The binder covered a mostly helical patch on a bacterial phosphopantetheine-binding protein. Exposed methionines, a phenylalanine and a leucine made much of this surface hydrophobic, and an aspartate, a serine and an arginine formed a polar edge.

Target sequence: MSLTFDQMHADVARALDLTPAELGAQENLYDLGLDSMRLMTLAMEWQEQGADLDFGLLLESQTLADWWAALEAQRQSA

Starting binder sequence: PSIKERLLEKAKEEREKYKKAYEKFLKENPDEEVRKAVEERAEKAVKFMIKQSIEIIIRILDLQSDPFAATDYLVSDKLIKYLESQ

Computed backbone of the complex, before any changes:
């Protein structure tokens, strides 16, 4: 089963102790307190689900919208 | 200084930054199961980190924060030991 935007959104919101409604797609995740341990945990969990998003791209981007766009681009060029 | 030397220096800075939080964690958590869980989390994180480029590892260290300070101490310490063994 491949990672969806809704699942990514829910996973990140949970990592930040927010409800999905409290997490906007354009908010800066690092300003909201996302740290490297939670980021690596998310990345590892997503890889186990078959979403092999490049970790460098996660670090370059600061929002859910950007992360999702990067995953979509990676899937289209694969 | 080489990028490997910069990484080692950064990891040492991070280890020192979280040292007191780690000492507090040990004092407050005598339960071996809790300590083992934190140790295992740190080990998984280091195994993930050493697969990345040195620049990415440095950026991961820049993003460490207080909520996982005991784990971050262990990550920094394990990374130093890995780098010194190379």
């Amino acid at each position: 089963m491949s990672l969806t935007f809704d699942q990514m959104h829910a996973d990140v919101a949970r990592a930040l102790d927010l409800t999905p409604a409290e997490l906007g797609a354009q908010e800066n995740l690092y300003d909201l307190g996302l740290d490297s341990m939670r980021l690596m945990t998310l990345a590892m969990e997503w890889q186990e689900q078959g979403a092999d998003l490049d970790f460098g791209l996660l670090l370059e981007s600061q929002t859910l919208a950007d992360w999702w766009a990067a995953l979509e681009a990676q899937r289209q060029s694969a | 200084p080489s990028i490997k030397e910069r990484l080692l220096e950064k990891a040492k800075e991070e280890r020192e930054k979280y040292k007191k939080a780690y000492e507090k964690f040990l004092k407050e958590n005598p339960d071996e199961e809790v300590r083992k869980a934190v140790e295992e989390r740190a080990e998984k994180a280091v195994k993930f980190m050493i697969k990345q480029s040195i620049e990415i590892i440095i950026r991961i260290l820049d993003l460490q924060s207080d909520p996982f300070a005991a784990t971050d101490y262990l990550v920094s310490d394990k990374l130093i030991k890995y780098l010194e063994s190379q």

All structures and binding effects here are model predictions, and experiments might show otherwise.

In the starting design, the binder's second helix lay against target Met37, Met40, Ala43, Met44 and Phe55. Its third helix reached from target Phe55, Gly56 and Leu59 across to Tyr30, Asp35 and Ser36, and the following loop and fourth helix covered the area around Met37. Every edit was made in the binder, on the best design so far.

## Round 1: R59Y

The R59Y variant's predicted affinity for the target was far lower than that of the starting design. Binder Arg59, in the third helix, had rested against target Leu59 and hydrogen-bonded to its backbone. With tyrosine there, the complex could not be modelled reliably. A rigid ring may be a poor substitute for arginine's flexible stem and hydrogen-bonding tip, and Arg59 stayed.

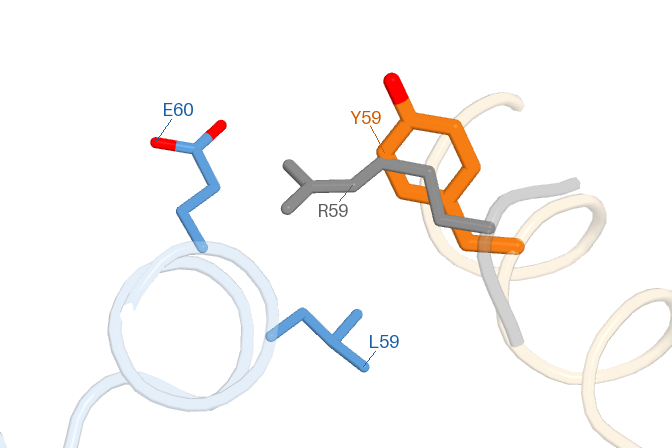
R59Y beside target Leu59 and Glu60, with the old side chain in gray, the new one in orange and target residues in blue. These views use one predicted model apiece and draw its polar contacts as dashes; the discussion ignores those that don't recur across predictions.

## Round 2: F68R

The computed effect of F68R was unfavorable for binding. Binder Phe68, in the loop before the fourth helix, had lain against target Asp35, Met37 and Arg38. Arginine lost that packing and brought a positive charge close to target Arg38. Both changes probably contributed, and the phenylalanine was retained.

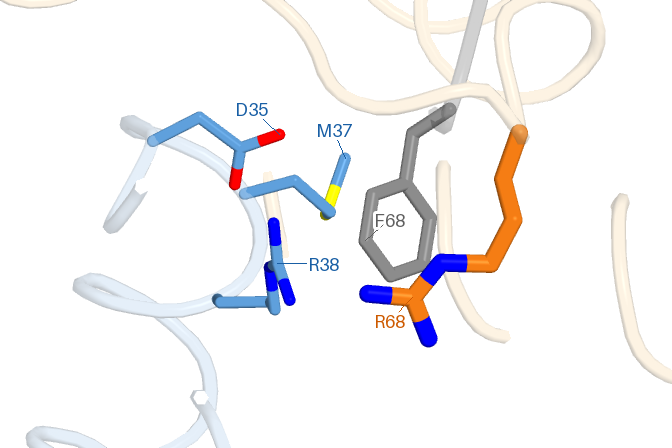
F68R with target Asp35, Met37 and Arg38.

## Round 3: K4R

Taken alone, the K4R variant was predicted to bind about as tightly as the best design so far. Binder position 4 lay in the first helix, where neither lysine nor arginine made lasting contact with the target. Exchanging one positive side chain for another away from the interface would be expected to matter little. The edit was not kept.

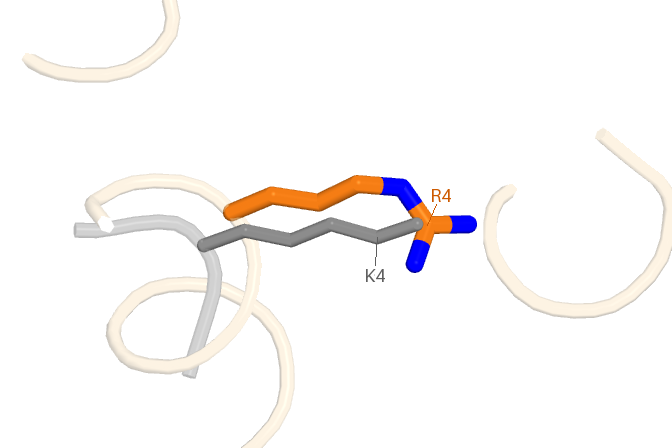
K4R, with no target residue near enough to be drawn.

## Round 4: I60V

With I60V, modelled affinity fell below that of the best design so far. Binder Ile60, in the third helix, had packed against target Met40 and Phe55 while its backbone hydrogen-bonded to target Ser36. Valine kept the hydrophobic partners but lost the hydrogen bond, and a new contact between binder Gln52 and target Phe55 did not compensate. Being one carbon smaller, valine may have filled the space less well and let the helix shift. Ile60 stayed.

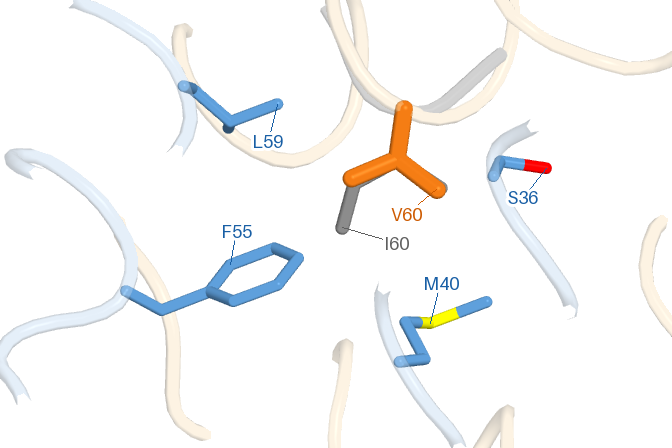
I60V among target Ser36, Met40, Phe55 and Leu59.

## Round 5: M49N

The predicted effect of M49N on binding was strongly unfavorable. Binder Met49, in the second helix, had packed against target Met40, and the asparagine variant gave no dependable binding arrangement. A short, polar amide probably could not replace a long hydrophobic side chain against methionine. The edit was discarded.

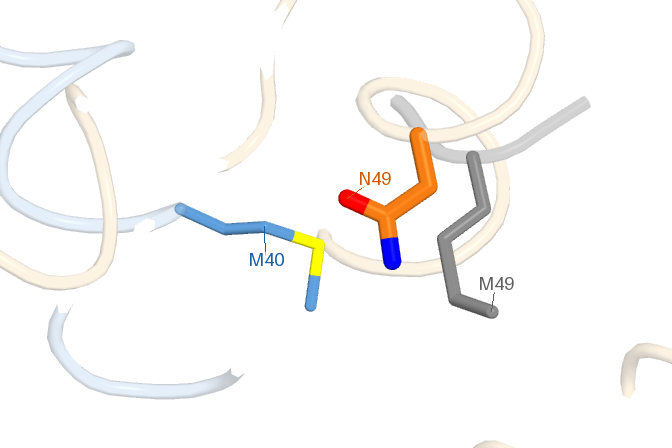
M49N near target Met40, with the variant laid onto the earlier design's pose.

## Round 6: D72N

On its own, D72N was predicted to tighten binding relative to the best design so far. Binder position 72, in the fourth helix, only grazed target Met37, whether it held aspartate or asparagine, so the contacts did not explain the gain. Removing a negative charge beside a hydrophobic residue may have helped. D72N was carried forward.

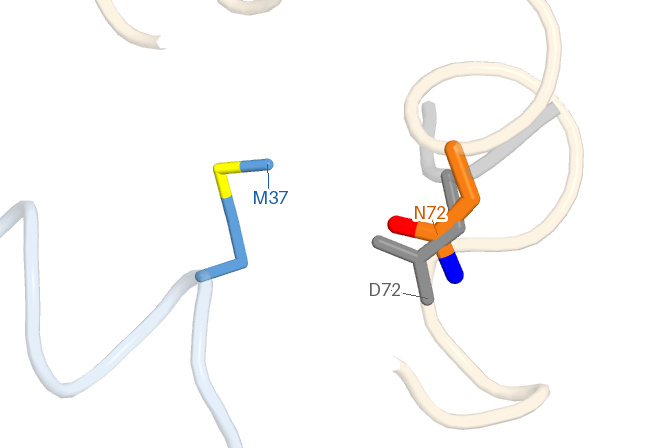
D72N next to target Met37.

## Round 7: Q64H

The Q64H variant's computed affinity was far below that of the best design so far, which now contained D72N. Binder Gln64, in the loop after the third helix, had only brushed target Ser36, and histidine did the same. The contacts left the large loss unexplained, although a stiff ring might sit awkwardly in this loop. Gln64 remained.

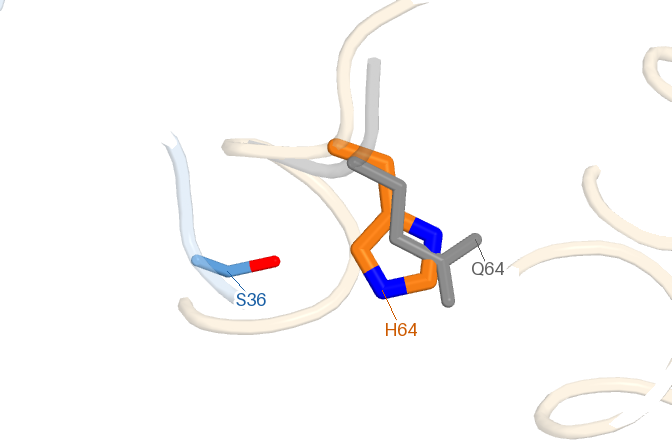
Q64H next to target Ser36.

## Round 8: I60L

I60L was predicted to be roughly neutral for binding. Like isoleucine, binder Leu60 packed against target Ser36, Met40 and Phe55 and kept the backbone hydrogen bond to Ser36. Nearby, binder Ile56 lost touch with target Gly56. Together with the valine result, this suggested that hydrophobic volume mattered more at position 60 than the position of the branch. The edit was not adopted.

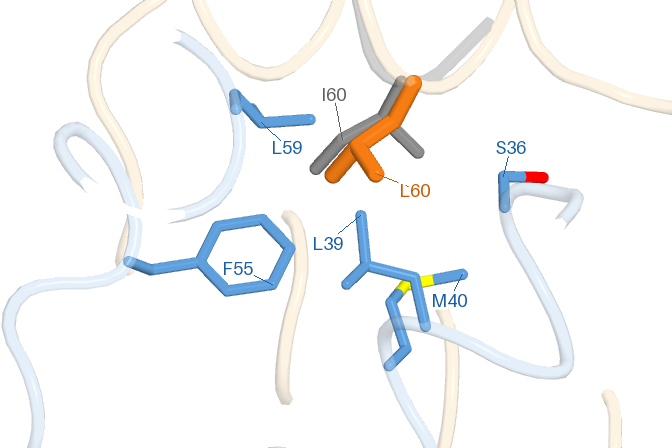
I60L among target Ser36, Leu39, Met40, Phe55 and Leu59.

## Round 9: P67D

By prediction, the P67D variant bound more tightly than the best design so far. Binder Pro67, in the loop before the fourth helix, had made no sustained contact with the target. Aspartate packed against target Arg38 and formed a salt bridge with it, while also coming close to the like charge of target Asp35. The attraction apparently outweighed the repulsion, though removing proline may also have let the loop adjust. P67D was carried forward, making D72N+P67D the best design so far.

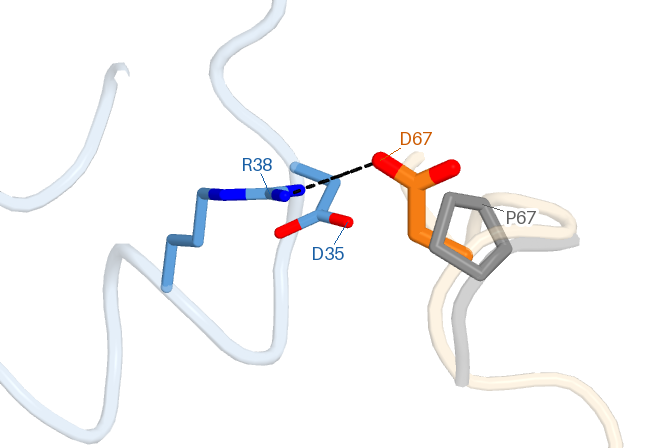
P67D with target Asp35 and Arg38.

## Round 10: A45M

Modelled affinity with A45M was about the same as that of the best design so far. Binder Ala45, in the second helix, had touched target Met37. Methionine also reached target Met40 and Met44, and binder Lys44 began to pack against target Met44. The added contact brought no clear predicted gain, perhaps because holding a flexible side chain still has a cost. Ala45 stayed.

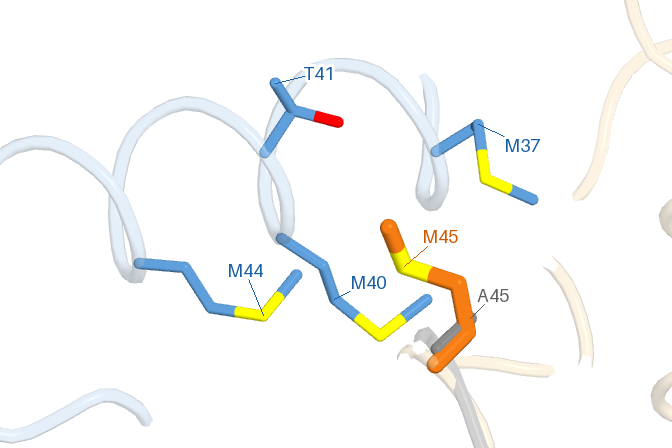
A45M with target Met37, Met40, Thr41 and Met44.

## Round 11: M49L

The modelled effect of M49L was unfavorable for binding. Where binder Met49 had packed against target Met40, leucine made only glancing contact. Binder Ile60 also lost its packing and backbone hydrogen bond with target Ser36. Since both leucine and asparagine fared worse, position 49 seemed to need methionine's reach and flexibility as well as its hydrophobicity. The edit was dropped.

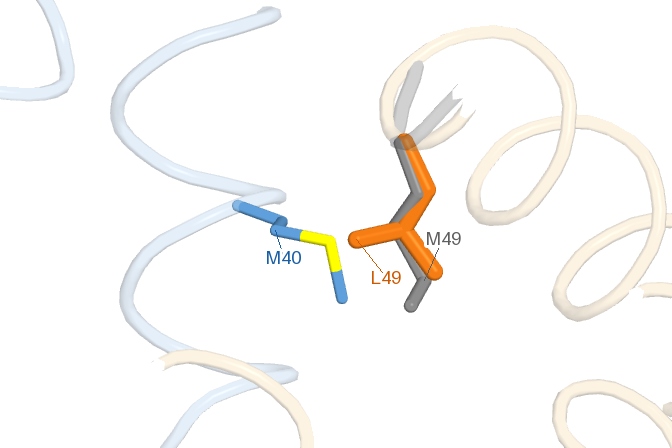
M49L near target Met40.

## Round 12: Q64D

Considered alone, Q64D was expected to leave binding about as tight as in the best design so far. Aspartate turned the marginal contact of binder Gln64 into a hydrogen bond with target Ser36, but binder Ile60 lost its own hydrogen bond and packing with that serine. The gain and loss may have cancelled. Position 64 thus tolerated a small acid, unlike the earlier histidine, but Gln64 was retained.

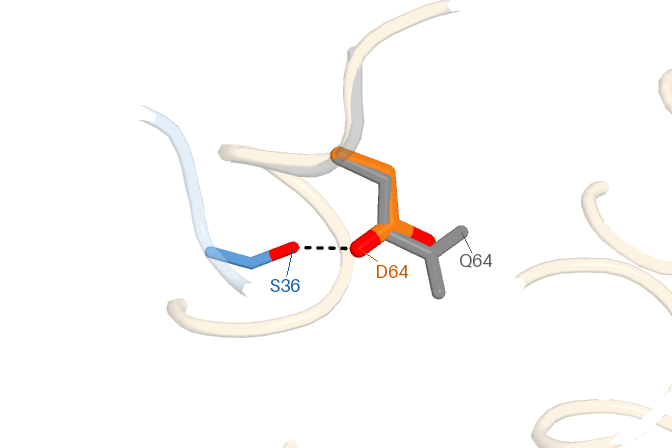
Q64D next to target Ser36.

## Round 13: F48Y

The F48Y variant's predicted affinity roughly matched that of the best design so far. Binder Phe48, in the second helix, had covered target Met40, Ala43, Met44 and Phe55. Tyrosine kept all of these except Ala43. The aromatic ring probably did the useful packing in both cases, with the hydroxyl adding no evident benefit. Phe48 stayed.

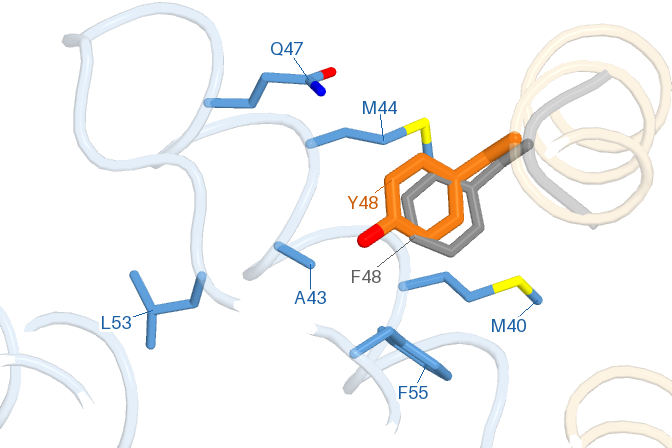
F48Y among target Met40, Ala43, Met44, Gln47, Leu53 and Phe55.

## Round 14: I56D

The computed effect of I56D on binding was close to neutral. Binder Ile56, in the third helix, had packed against target Phe55, Gly56 and Leu59, whereas aspartate kept only Leu59. Binder Gln52 gained contact with target Phe55, and binder Leu63 lost contact with target Asp35. Tolerance of a charge here suggested a partly exposed position, with Gln52 perhaps making up some of the lost packing. The edit was not kept.

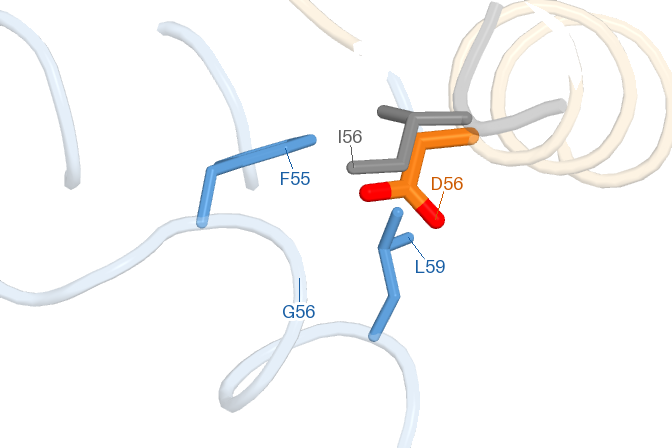
I56D with target Phe55, Gly56 and Leu59.

## Round 15: K44E

By itself, K44E was predicted to give binding about as tight as that of the best design so far. Binder Lys44, in the second helix, had scarcely met target Met44, while glutamate packed against it. Reversing the charge probably mattered little because this partner was uncharged. Lys44 remained.

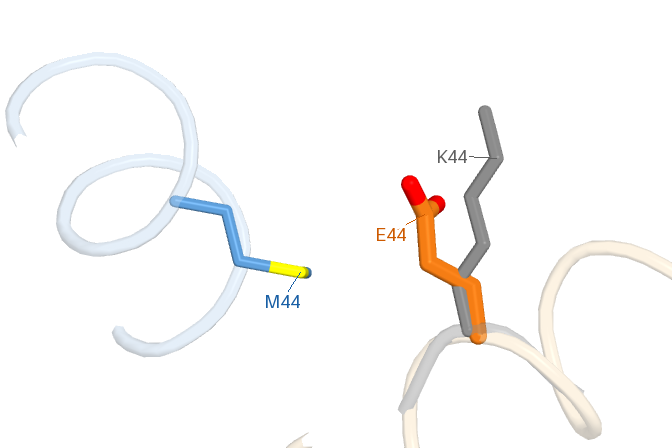
K44E next to target Met44.

## Round 16: Q52E

With Q52E, predicted affinity dropped far below that of the best design so far. Binder Gln52, between the second and third helices, had only skimmed target Phe55, yet the glutamate variant could not be placed on the target with confidence. So light a contact did not explain the loss. The two side chains are nearly the same shape, so the cause may have been a negative charge near the hydrophobic patch, or loss of the amide's hydrogen-bond donor. The edit was discarded.

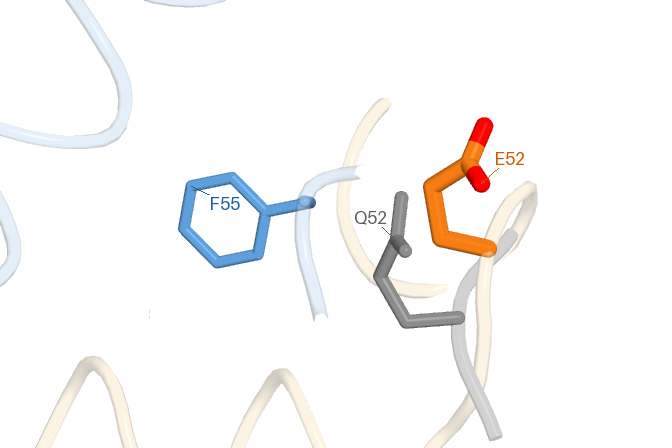
Q52E near target Phe55, with the variant laid onto the earlier design's pose.

## The overall best design

The best design was D72N+P67D. It was predicted to bind far better than the starting design, with a confidently modelled interface.

Final binder sequence: PSIKERLLEKAKEEREKYKKAYEKFLKENPDEEVRKAVEERAEKAVKFMIKQSIEIIIRILDLQSDDFAATNYLVSDKLIKYLESQ

The hydrophobic packing of the start was preserved. At the polar edge, binder Asp67 paired with target Arg38, and binder Ser65 hydrogen-bonded to target Asp35. Binder Arg59 still lay against target Leu59, though without its original hydrogen bond.

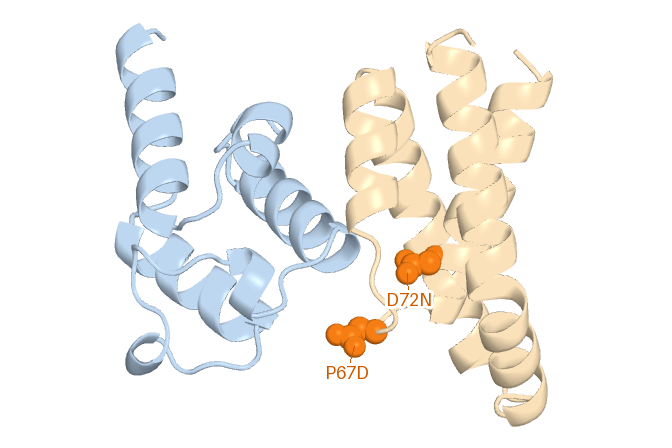
The final complex, with the target in pale blue, the binder in pale orange and the side chains that differ from the start as orange spheres.

## What this target wants from a binder

The predictions favored well-fitted hydrophobic cover over target Met40 and Phe55: an aromatic ring at binder position 48, methionine at 49, and isoleucine or leucine at 60. Binder Arg41, Ala45, Phe68 and Thr71 surrounded target Met37, and binder Leu63 made a backbone-to-backbone hydrogen bond with target Ser36, though of these only positions 45 and 68 were varied. At the edges, the models preferred aspartate at binder position 67 opposite target Arg38, neutral asparagine over aspartate at 72, and arginine over tyrosine at 59.

The predictions argued against replacing binder Phe68 with a positive residue beside target Arg38, against shorter side chains at binder positions 49 and 60, and against histidine at 64 or glutamate at 52. Binder positions 4, 44, 45 and 56 tolerated the substitutions tried. Extra contact alone did not ensure a predicted gain, and light contact did not make a position safe to change.